The target is a DNA-binding helix-turn-helix protein from Anaerofustis stercorihominis.

Target sequence: MDINLKNIGNRLKEIRKRERYTQENVAEFADISTSHYSHIENGTTKPSLNTLIRIVNVLNVSMDEVLDIELNKKSLYITLEEIDKIFRNCNMKQRNLLINNMIYLQNNKFPECIIEEIQNSRKPKWHNR

Starting antibody Fv, with each chain numbered sequentially: VH: QVQLVQSGAEVKKPGSSVKVSCEASGVLFKKLSFSWVRQAPGQGLEWMGGIILRYGTTNYAQKFQGRVTITADGLTSTVYMELSRLRSEDTAVYFCARSPPQRNPAGARFTIWGQGTMVTVSA VL: DIQMTQSPSSLSASVGDRVTITCRASQSISIYLNWYQQKPGKAPSLLIFSASSLRSGVPSRFSGSGSGTDFTLTISSLQPEDFATYYCQQTNSYPFTFGQGTKVEIK

Predicted complex (target, then binder):
Amino acid sequence: MDINLKNIGNRLKEIRKRERYTQENVAEFADISTSHYSHIENGTTKPSLNTLIRIVNVLNVSMDEVLDIELNKKSLYITLEEIDKIFRNCNMKQRNLLINNMIYLQNNKFPECIIEEIQNSRKPKWHNR
Amino acid sequence: QVQLVQSGAEVKKPGSSVKVSCEASGVLFKKLSFSWVRQAPGQGLEWMGGIILRYGTTNYAQKFQGRVTITADGLTSTVYMELSRLRSEDTAVYFCARSPPQRNPAGARFTIWGQGTMVTVSA
Amino acid sequence: DIQMTQSPSSLSASVGDRVTITCRASQSISIYLNWYQQKPGKAPSLLIFSASSLRSGVPSRFSGSGSGTDFTLTISSLQPEDFATYYCQQTNSYPFTFGQGTKVEIK
């Protein structure tokens, strides 16, 4: 399966802008040339694993956030028949846990202010300490 | 050009305190990490402590715990190191150094250094 | 604290010589070992980070190797500007301790 370098580059660009970094900032911090970083961000150059790890560490995000579009996300989608099979094998506690996880994964079930808190924090905490 | 500019040389008496400043040029100050490293005349480098501005955390070498305080002022983009209860053994050049943003302290590297500040402690 | 021991403490060499400096940690530091060069009256300058990663702009005659406890800085062909003191530093855990330094002098 071919990786779409444009998707990865666009994701890096979004995260970089969220952190208010210029391309030059990221390149300096990752110890690569600005030209090299620009090509990675534009999808014209495939980064090595080591280079990508340096960039991800500078941006303070997980690799999953960068590769999100390129990962096989279809496994997160379950038909109603498969959901029913799972629930038939669960007690009430397990069903409630699964329902709560499904609600969380739906996105947009949290109040907007909570979503903004999560997005503004690199290590979100629901309780302070 | 990114630079760290430190305050000027100081002569201090034993028992007093010194506060050395380190002004960082450029934006992004609050995302950076800084350390203080000293070098006594003719001696090697000794890490004193550091501050991770993104998280507001400080760490100090045990030798200096209780005598050193590292602080920062985001408005002036300046990091400070204060060393109290000075002794003649504290005579040294004090450097500030900057690290790129990092997820955790492991793998820090000091890519930009200040010019150093000589602190002389004599009676 | 992790103690860092450099060897040798000083060495004399001629331009063009291959120079090897070793650094030993008192416990494993994985690959979290930096090398710095310092000239008299100047601040240290980073050469190598993460044991073997050469900093941008540093000449390719400098190389680093090792992991765990034993690390090596190699200068493949010594140049006049390489006469300096070299320090290793671990950044595996606080405090970020330095080796005692190795002075490279002209023979």

All structures and outcomes described here are computed predictions, not laboratory measurements.

Under the substitution VH G107F, in CDR-H3, binding to the target is predicted to be better than that of the starting design. The glycine has no consistent contact with the target, whereas the phenylalanine rests against N57 on a target helix. The pose also shifts. VH R103 gives up a hydrogen bond to the backbone of target V61, but gains a main-chain hydrogen bond with target N57 and a contact with target S62, while the backbone of VH N104 also bonds to target N57. The benefit may come both from the added ring and from this reseating of the loop. The variant becomes the template, the design on which further substitutions are made.

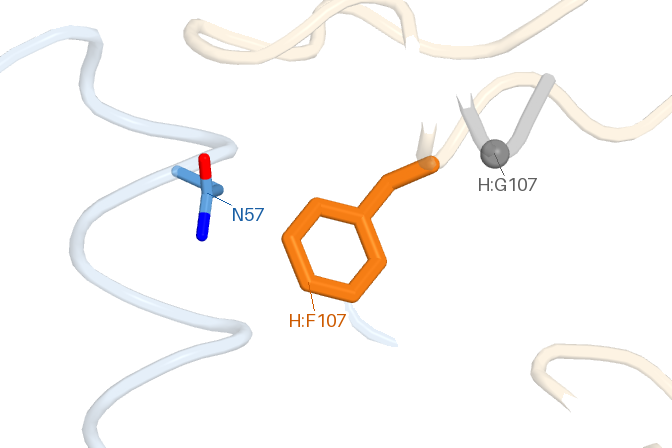
VH G107F beside target N57, with the old side chain in gray, the new one in orange and the target residue in blue. Here and below, any dashes link polar atoms that lie close in one sampled model; some don't hold up in repeat predictions, and the text doesn't count them.

Applied to this template, VH R54M in CDR-H2 is predicted to be strongly detrimental to binding. The arginine forms a salt bridge with target E19 and lies against target N60. Methionine is also long and flexible but has no charge, so loss of the ion pair is a likely cause. The variant cannot be placed reliably on the target, and the arginine is kept.

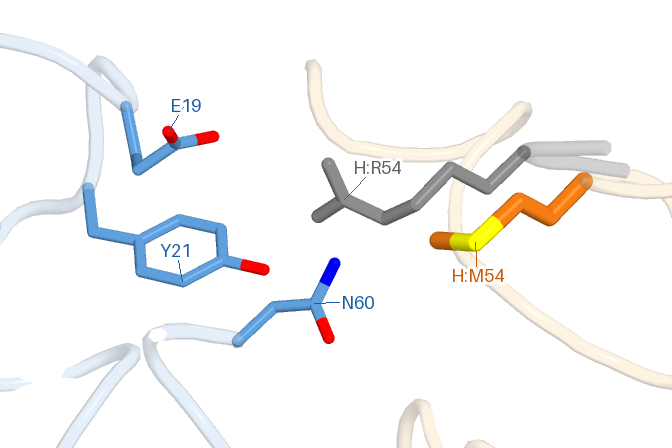
VH R54M with target E19, Y21 and N60.

Versus the template, a variant carrying VH K31F in CDR-H1 is expected to bind far worse. The lysine engages target E19 through both a salt bridge and a hydrogen bond to its backbone, and it also leans on target Y21. A phenyl ring could in principle pack with the tyrosine, but it can supply neither polar interaction. This probably explains the decline, although no dependable pose is available to show what the ring does.

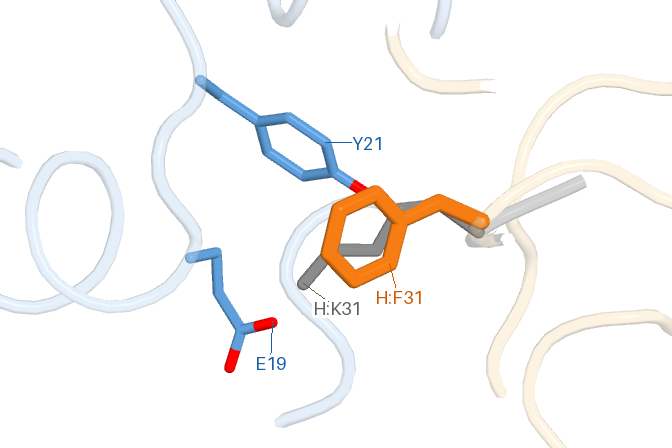
VH K31F with target E19 and Y21.

With VH Q102L in CDR-H3 and VL R55S in CDR-L2 made together, predicted binding is worse. Both original residues are peripheral: the glutamine grazes target F29, N57 and V58, and the arginine only just reaches target D31. The binding mode of the variant is uncertain, and such light contacts do not reveal which substitution is responsible. Neither is carried forward.

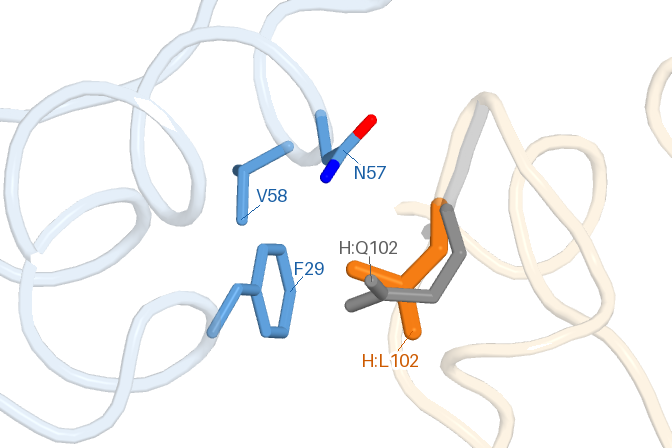
VH Q102L with target F29, N57 and V58.

Introduced into CDR-H1, VH L28R is predicted to be detrimental to binding. The leucine sits against target Y21, N25 and F29, a largely aromatic patch that suits a branched nonpolar side chain. The arginine still touches target Y21, but leaves the other two residues to lie along target R20 and donate hydrogen bonds to the backbone of target E19 and R20. Meanwhile, VH K31 loses its own bond to the backbone of target E19. The new polar contacts thus appear to displace an existing one without repaying the lost packing, and the leucine stays.

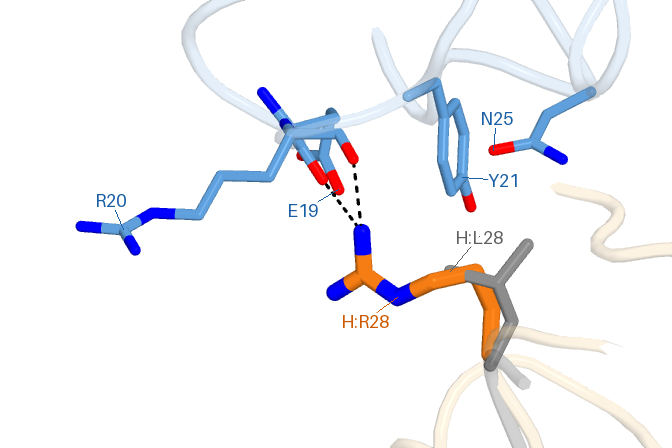
VH L28R with target E19, R20, Y21 and N25, the old binder superimposed on the new pose.

Compared with the template, the CDR-L2 variant VL L54Y is modelled as binding worse. The leucine brushes target D31, while the tyrosine has no persistent partner on the target. Elsewhere, VH R109 gains a salt bridge with target D31. These contacts do not account for the decline, but they show that an added ion pair is no guarantee of a better prediction. The substitution is discarded.

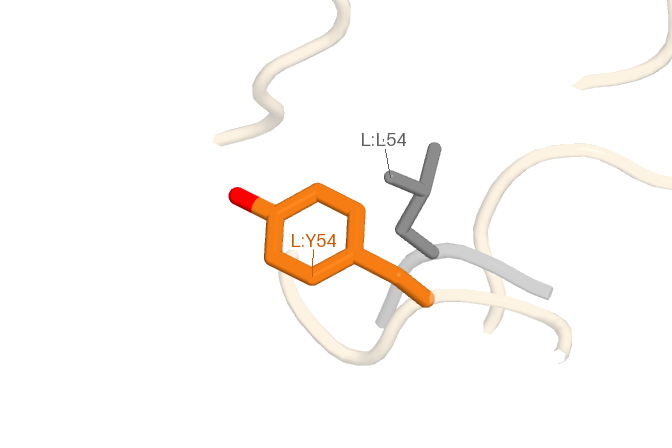
VL L54Y, with no target residue near enough to be drawn.

Under VH F107E, binding to the target is computed to be far worse. The substitution replaces the CDR-H3 ring that covers target N57 with a carboxylate, and the variant has no well-defined pose. Glutamate offers less nonpolar surface and is costly to remove from water. Since glycine is also inferior to phenylalanine here, the position seems to reward a broad, uncharged packing surface. The template retains VH F107.

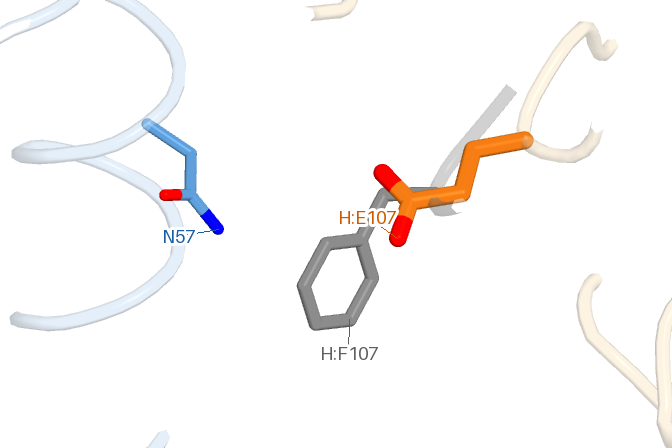
VH F107E with target N57.

Applied jointly, VH Y55A in CDR-H2 and VH R109W in CDR-H3 are predicted to impair binding. In the template, the tyrosine forms a hydrogen bond with target N60, and the arginine forms one with the backbone of target F29. Alanine cannot make the former, and the rigid bulk of tryptophan may be poorly suited to the latter. With no trustworthy pose and neither substitution tested alone, the loss cannot be assigned to one of them. Both are dropped.

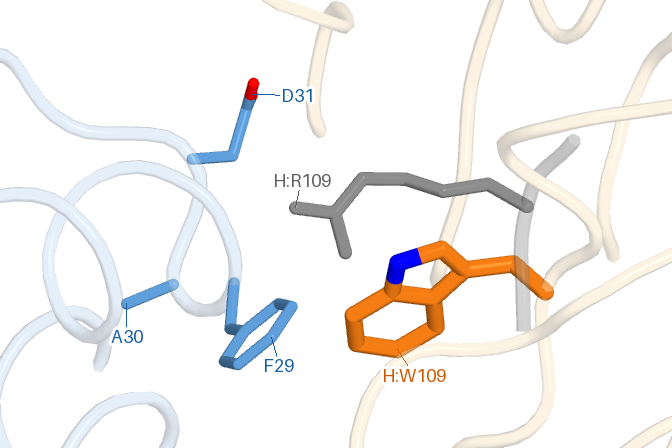
VH R109W with target F29, A30 and D31.

Relative to the template, the CDR-H3 variant VH R103K is expected to bind about equally well. Lysine preserves the main-chain hydrogen bond with target N57 and the packing against target N57, N60 and V61, losing only the contact with target S62. A long, positively charged side chain therefore seems sufficient, with no particular need for the guanidinium group. As there is no clear gain, the arginine remains.

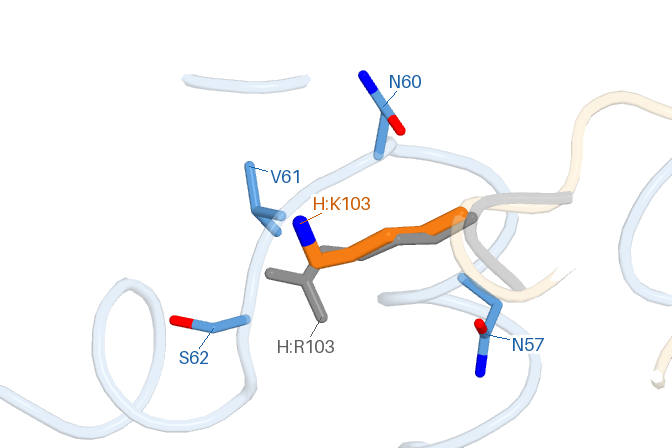
VH R103K with target N57, N60, V61 and S62.

Under VH R54S, predicted binding to the target is worse. Serine is neutral and too short to reproduce the reach of the CDR-H2 arginine to target E19 and N60, and the placement of the variant is uncertain. That serine and methionine both fall short supports a role for the salt bridge, although the contacts do not explain why serine costs less. The template is unchanged.

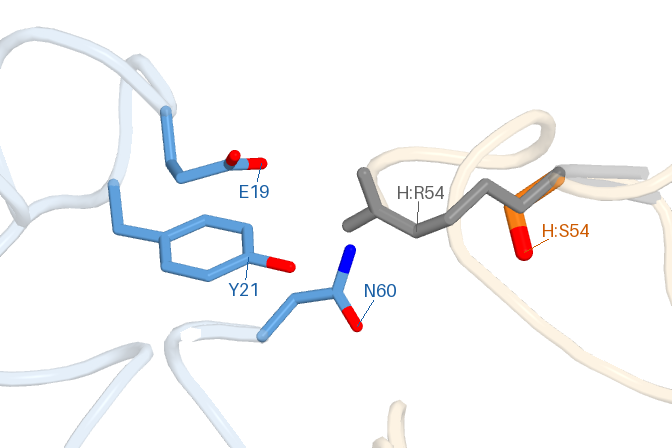
VH R54S with target E19, Y21 and N60, the variant superimposed on the pose of the earlier design.

Made together in the template, VH K31F and VH Q102H are predicted to be highly detrimental to binding. The lysine that bonds to target E19 is again removed, while histidine replaces a glutamine that only skims target F29, N57 and V58. No reliable pose emerges. Because VH K31F alone causes a large decline, it could account for this one, and the histidine evidently does not rescue it. Neither substitution is kept.

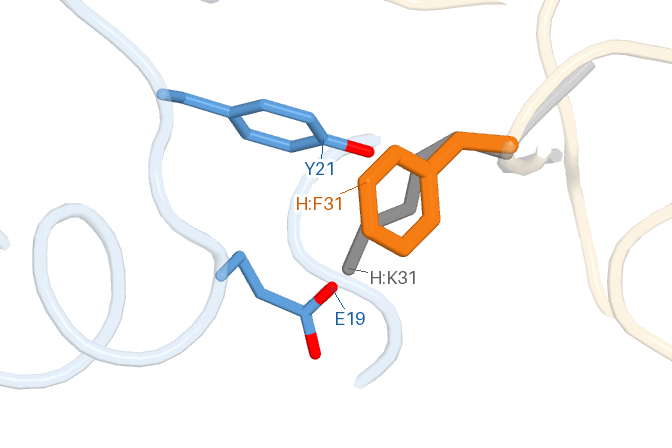
VH K31F with target E19 and Y21, the variant overlaid on the pose of the earlier design.

Versus the template, the CDR-L2 variant VL S53D is predicted to bind better. The serine makes only glancing contact with target R54. The aspartate packs against that arginine, forms a salt bridge with it and adds a hydrogen bond to target N50, about one helical turn away. VH F107 also gains a contact with target I53. The likely advantage is that a short acidic side chain complements a basic, polar surface from a position that previously contributed little. This variant, carrying VH G107F and VL S53D, becomes the template.

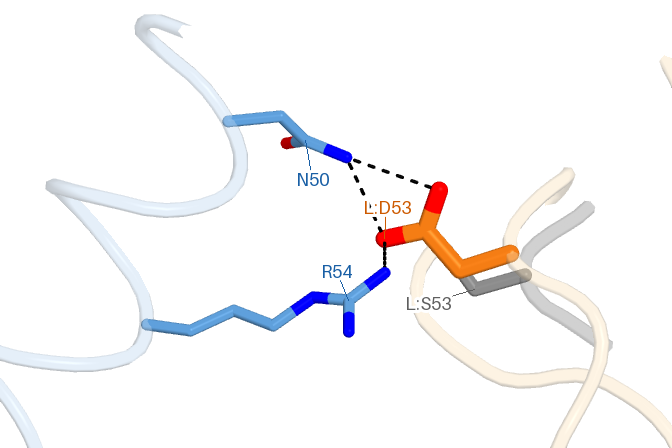
VL S53D with target N50 and R54.

Under VH R103N, modelled binding is far worse than that of the new template. Asparagine keeps the main-chain hydrogen bond with target N57 and still touches target N57 and N60. It bonds to the backbone of target V61, but no longer packs against that residue or target S62. Further along CDR-H3, VH N104 loses its backbone hydrogen bond to target N57, and VH F107 parts from target I53. Given that lysine is tolerated, length, positive charge or both may help this position to seat the whole loop. The arginine is retained.

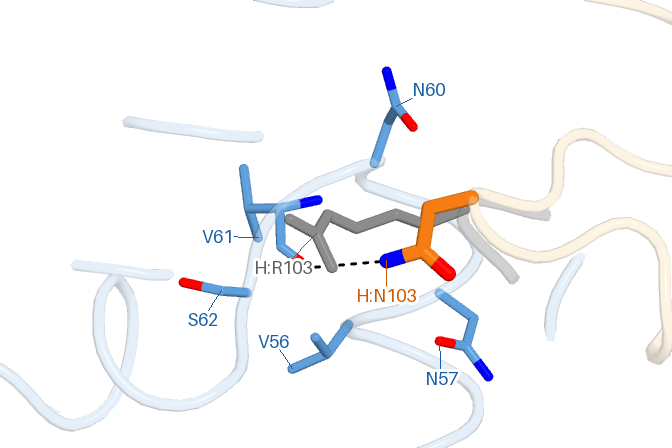
VH R103N with target V56, N57, N60, V61 and S62.

Applied as a pair in CDR-H3, VH R98Y and VH N104V are predicted to weaken binding greatly. The salt bridge from the arginine to target E28 gives way to slight contact between the tyrosine and target E28 and F29. The backbone hydrogen bond from VH N104 to target N57 also disappears, leaving the valine in only marginal contact with that residue. Either lost interaction could matter, and the variant does not separate them. The pair is rejected.

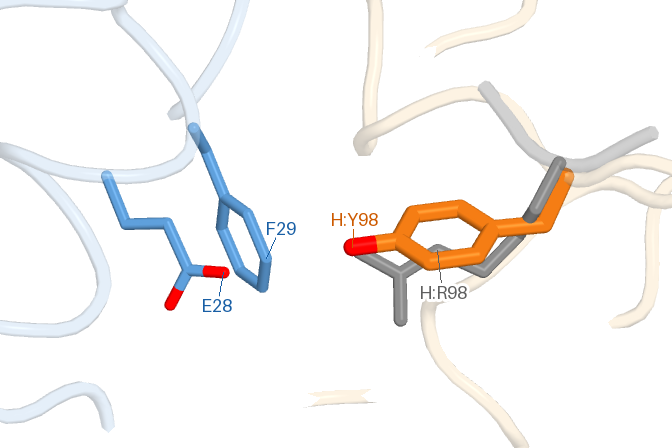
VH R98Y with target E28 and F29.

Against the template, a variant combining VH Y55R in CDR-H2 with VL F96W in CDR-L3 is expected to bind better. The hydrogen bond from VH Y55 to target N60 is lost, and the arginine forms no lasting contact in its place. Neither phenylalanine nor tryptophan at VL position 96 engages the target consistently. The contacts therefore leave the gain unexplained, and neither substitution can be credited alone. Both are carried forward.

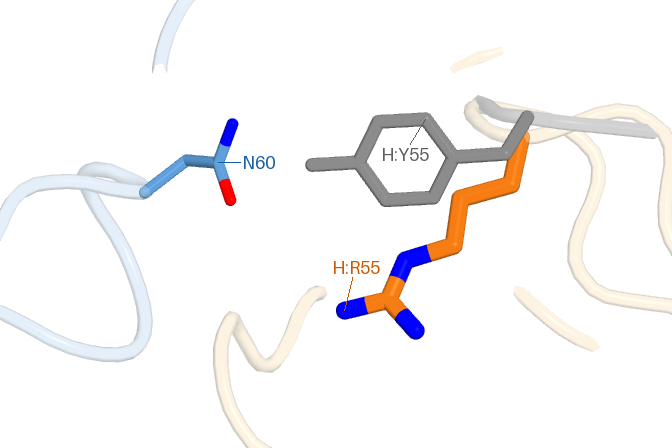
VH Y55R with target N60.

The best design overall carries VH Y55R, VH G107F, VL S53D and VL F96W. It is predicted to bind far better than the starting design, and its interface is modelled with moderate confidence.

Final sequence: VH: QVQLVQSGAEVKKPGSSVKVSCEASGVLFKKLSFSWVRQAPGQGLEWMGGIILRRGTTNYAQKFQGRVTITADGLTSTVYMELSRLRSEDTAVYFCARSPPQRNPAFARFTIWGQGTMVTVSA VL: DIQMTQSPSSLSASVGDRVTITCRASQSISIYLNWYQQKPGKAPSLLIFSASDLRSGVPSRFSGSGSGTDFTLTISSLQPEDFATYYCQQTNSYPWTFGQGTKVEIK

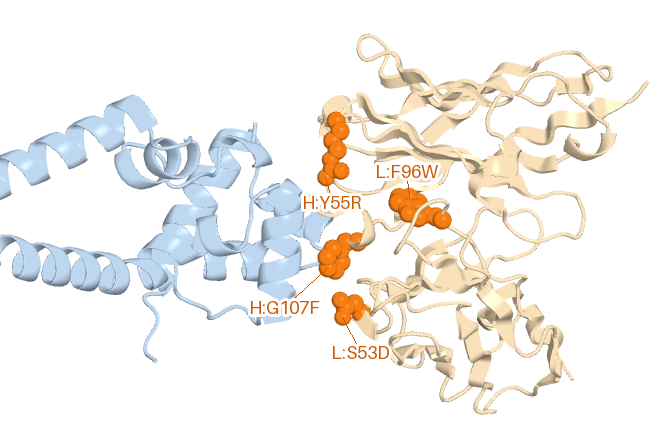
The final complex, with the target in pale blue, the binder in pale orange and the side chains that differ from the start as orange spheres.

Taken together, the predictions favor a binder that matches the charges on the target helices: basic side chains at VH 31 and VH 54 for target E19, an acid at VL 53 for target R54 and N50, and probably arginine at VH 98 for target E28, although that position is changed only in a pair. They also favor nonpolar packing, with leucine at VH 28 against target Y21, N25 and F29, and phenylalanine at VH 107 against target I53 and N57. At VH 103, a long basic residue, either arginine or lysine, suits the surface formed by target N57, N60 and V61.

The modelled interface is completed by VH L32, P100, P101 and R109 around target F29, the backbone of VH N104 at target N57, and VL F49 and S56 at target D31, none of which is tested individually. VH R55 and VL W96 are favored together, for reasons that remain unclear. The predictions argue against neutralizing the partners of target E19, putting charge at the packing positions VH 28 and VH 107, or shortening VH 103 to asparagine, even where the replacement brings a new hydrogen bond.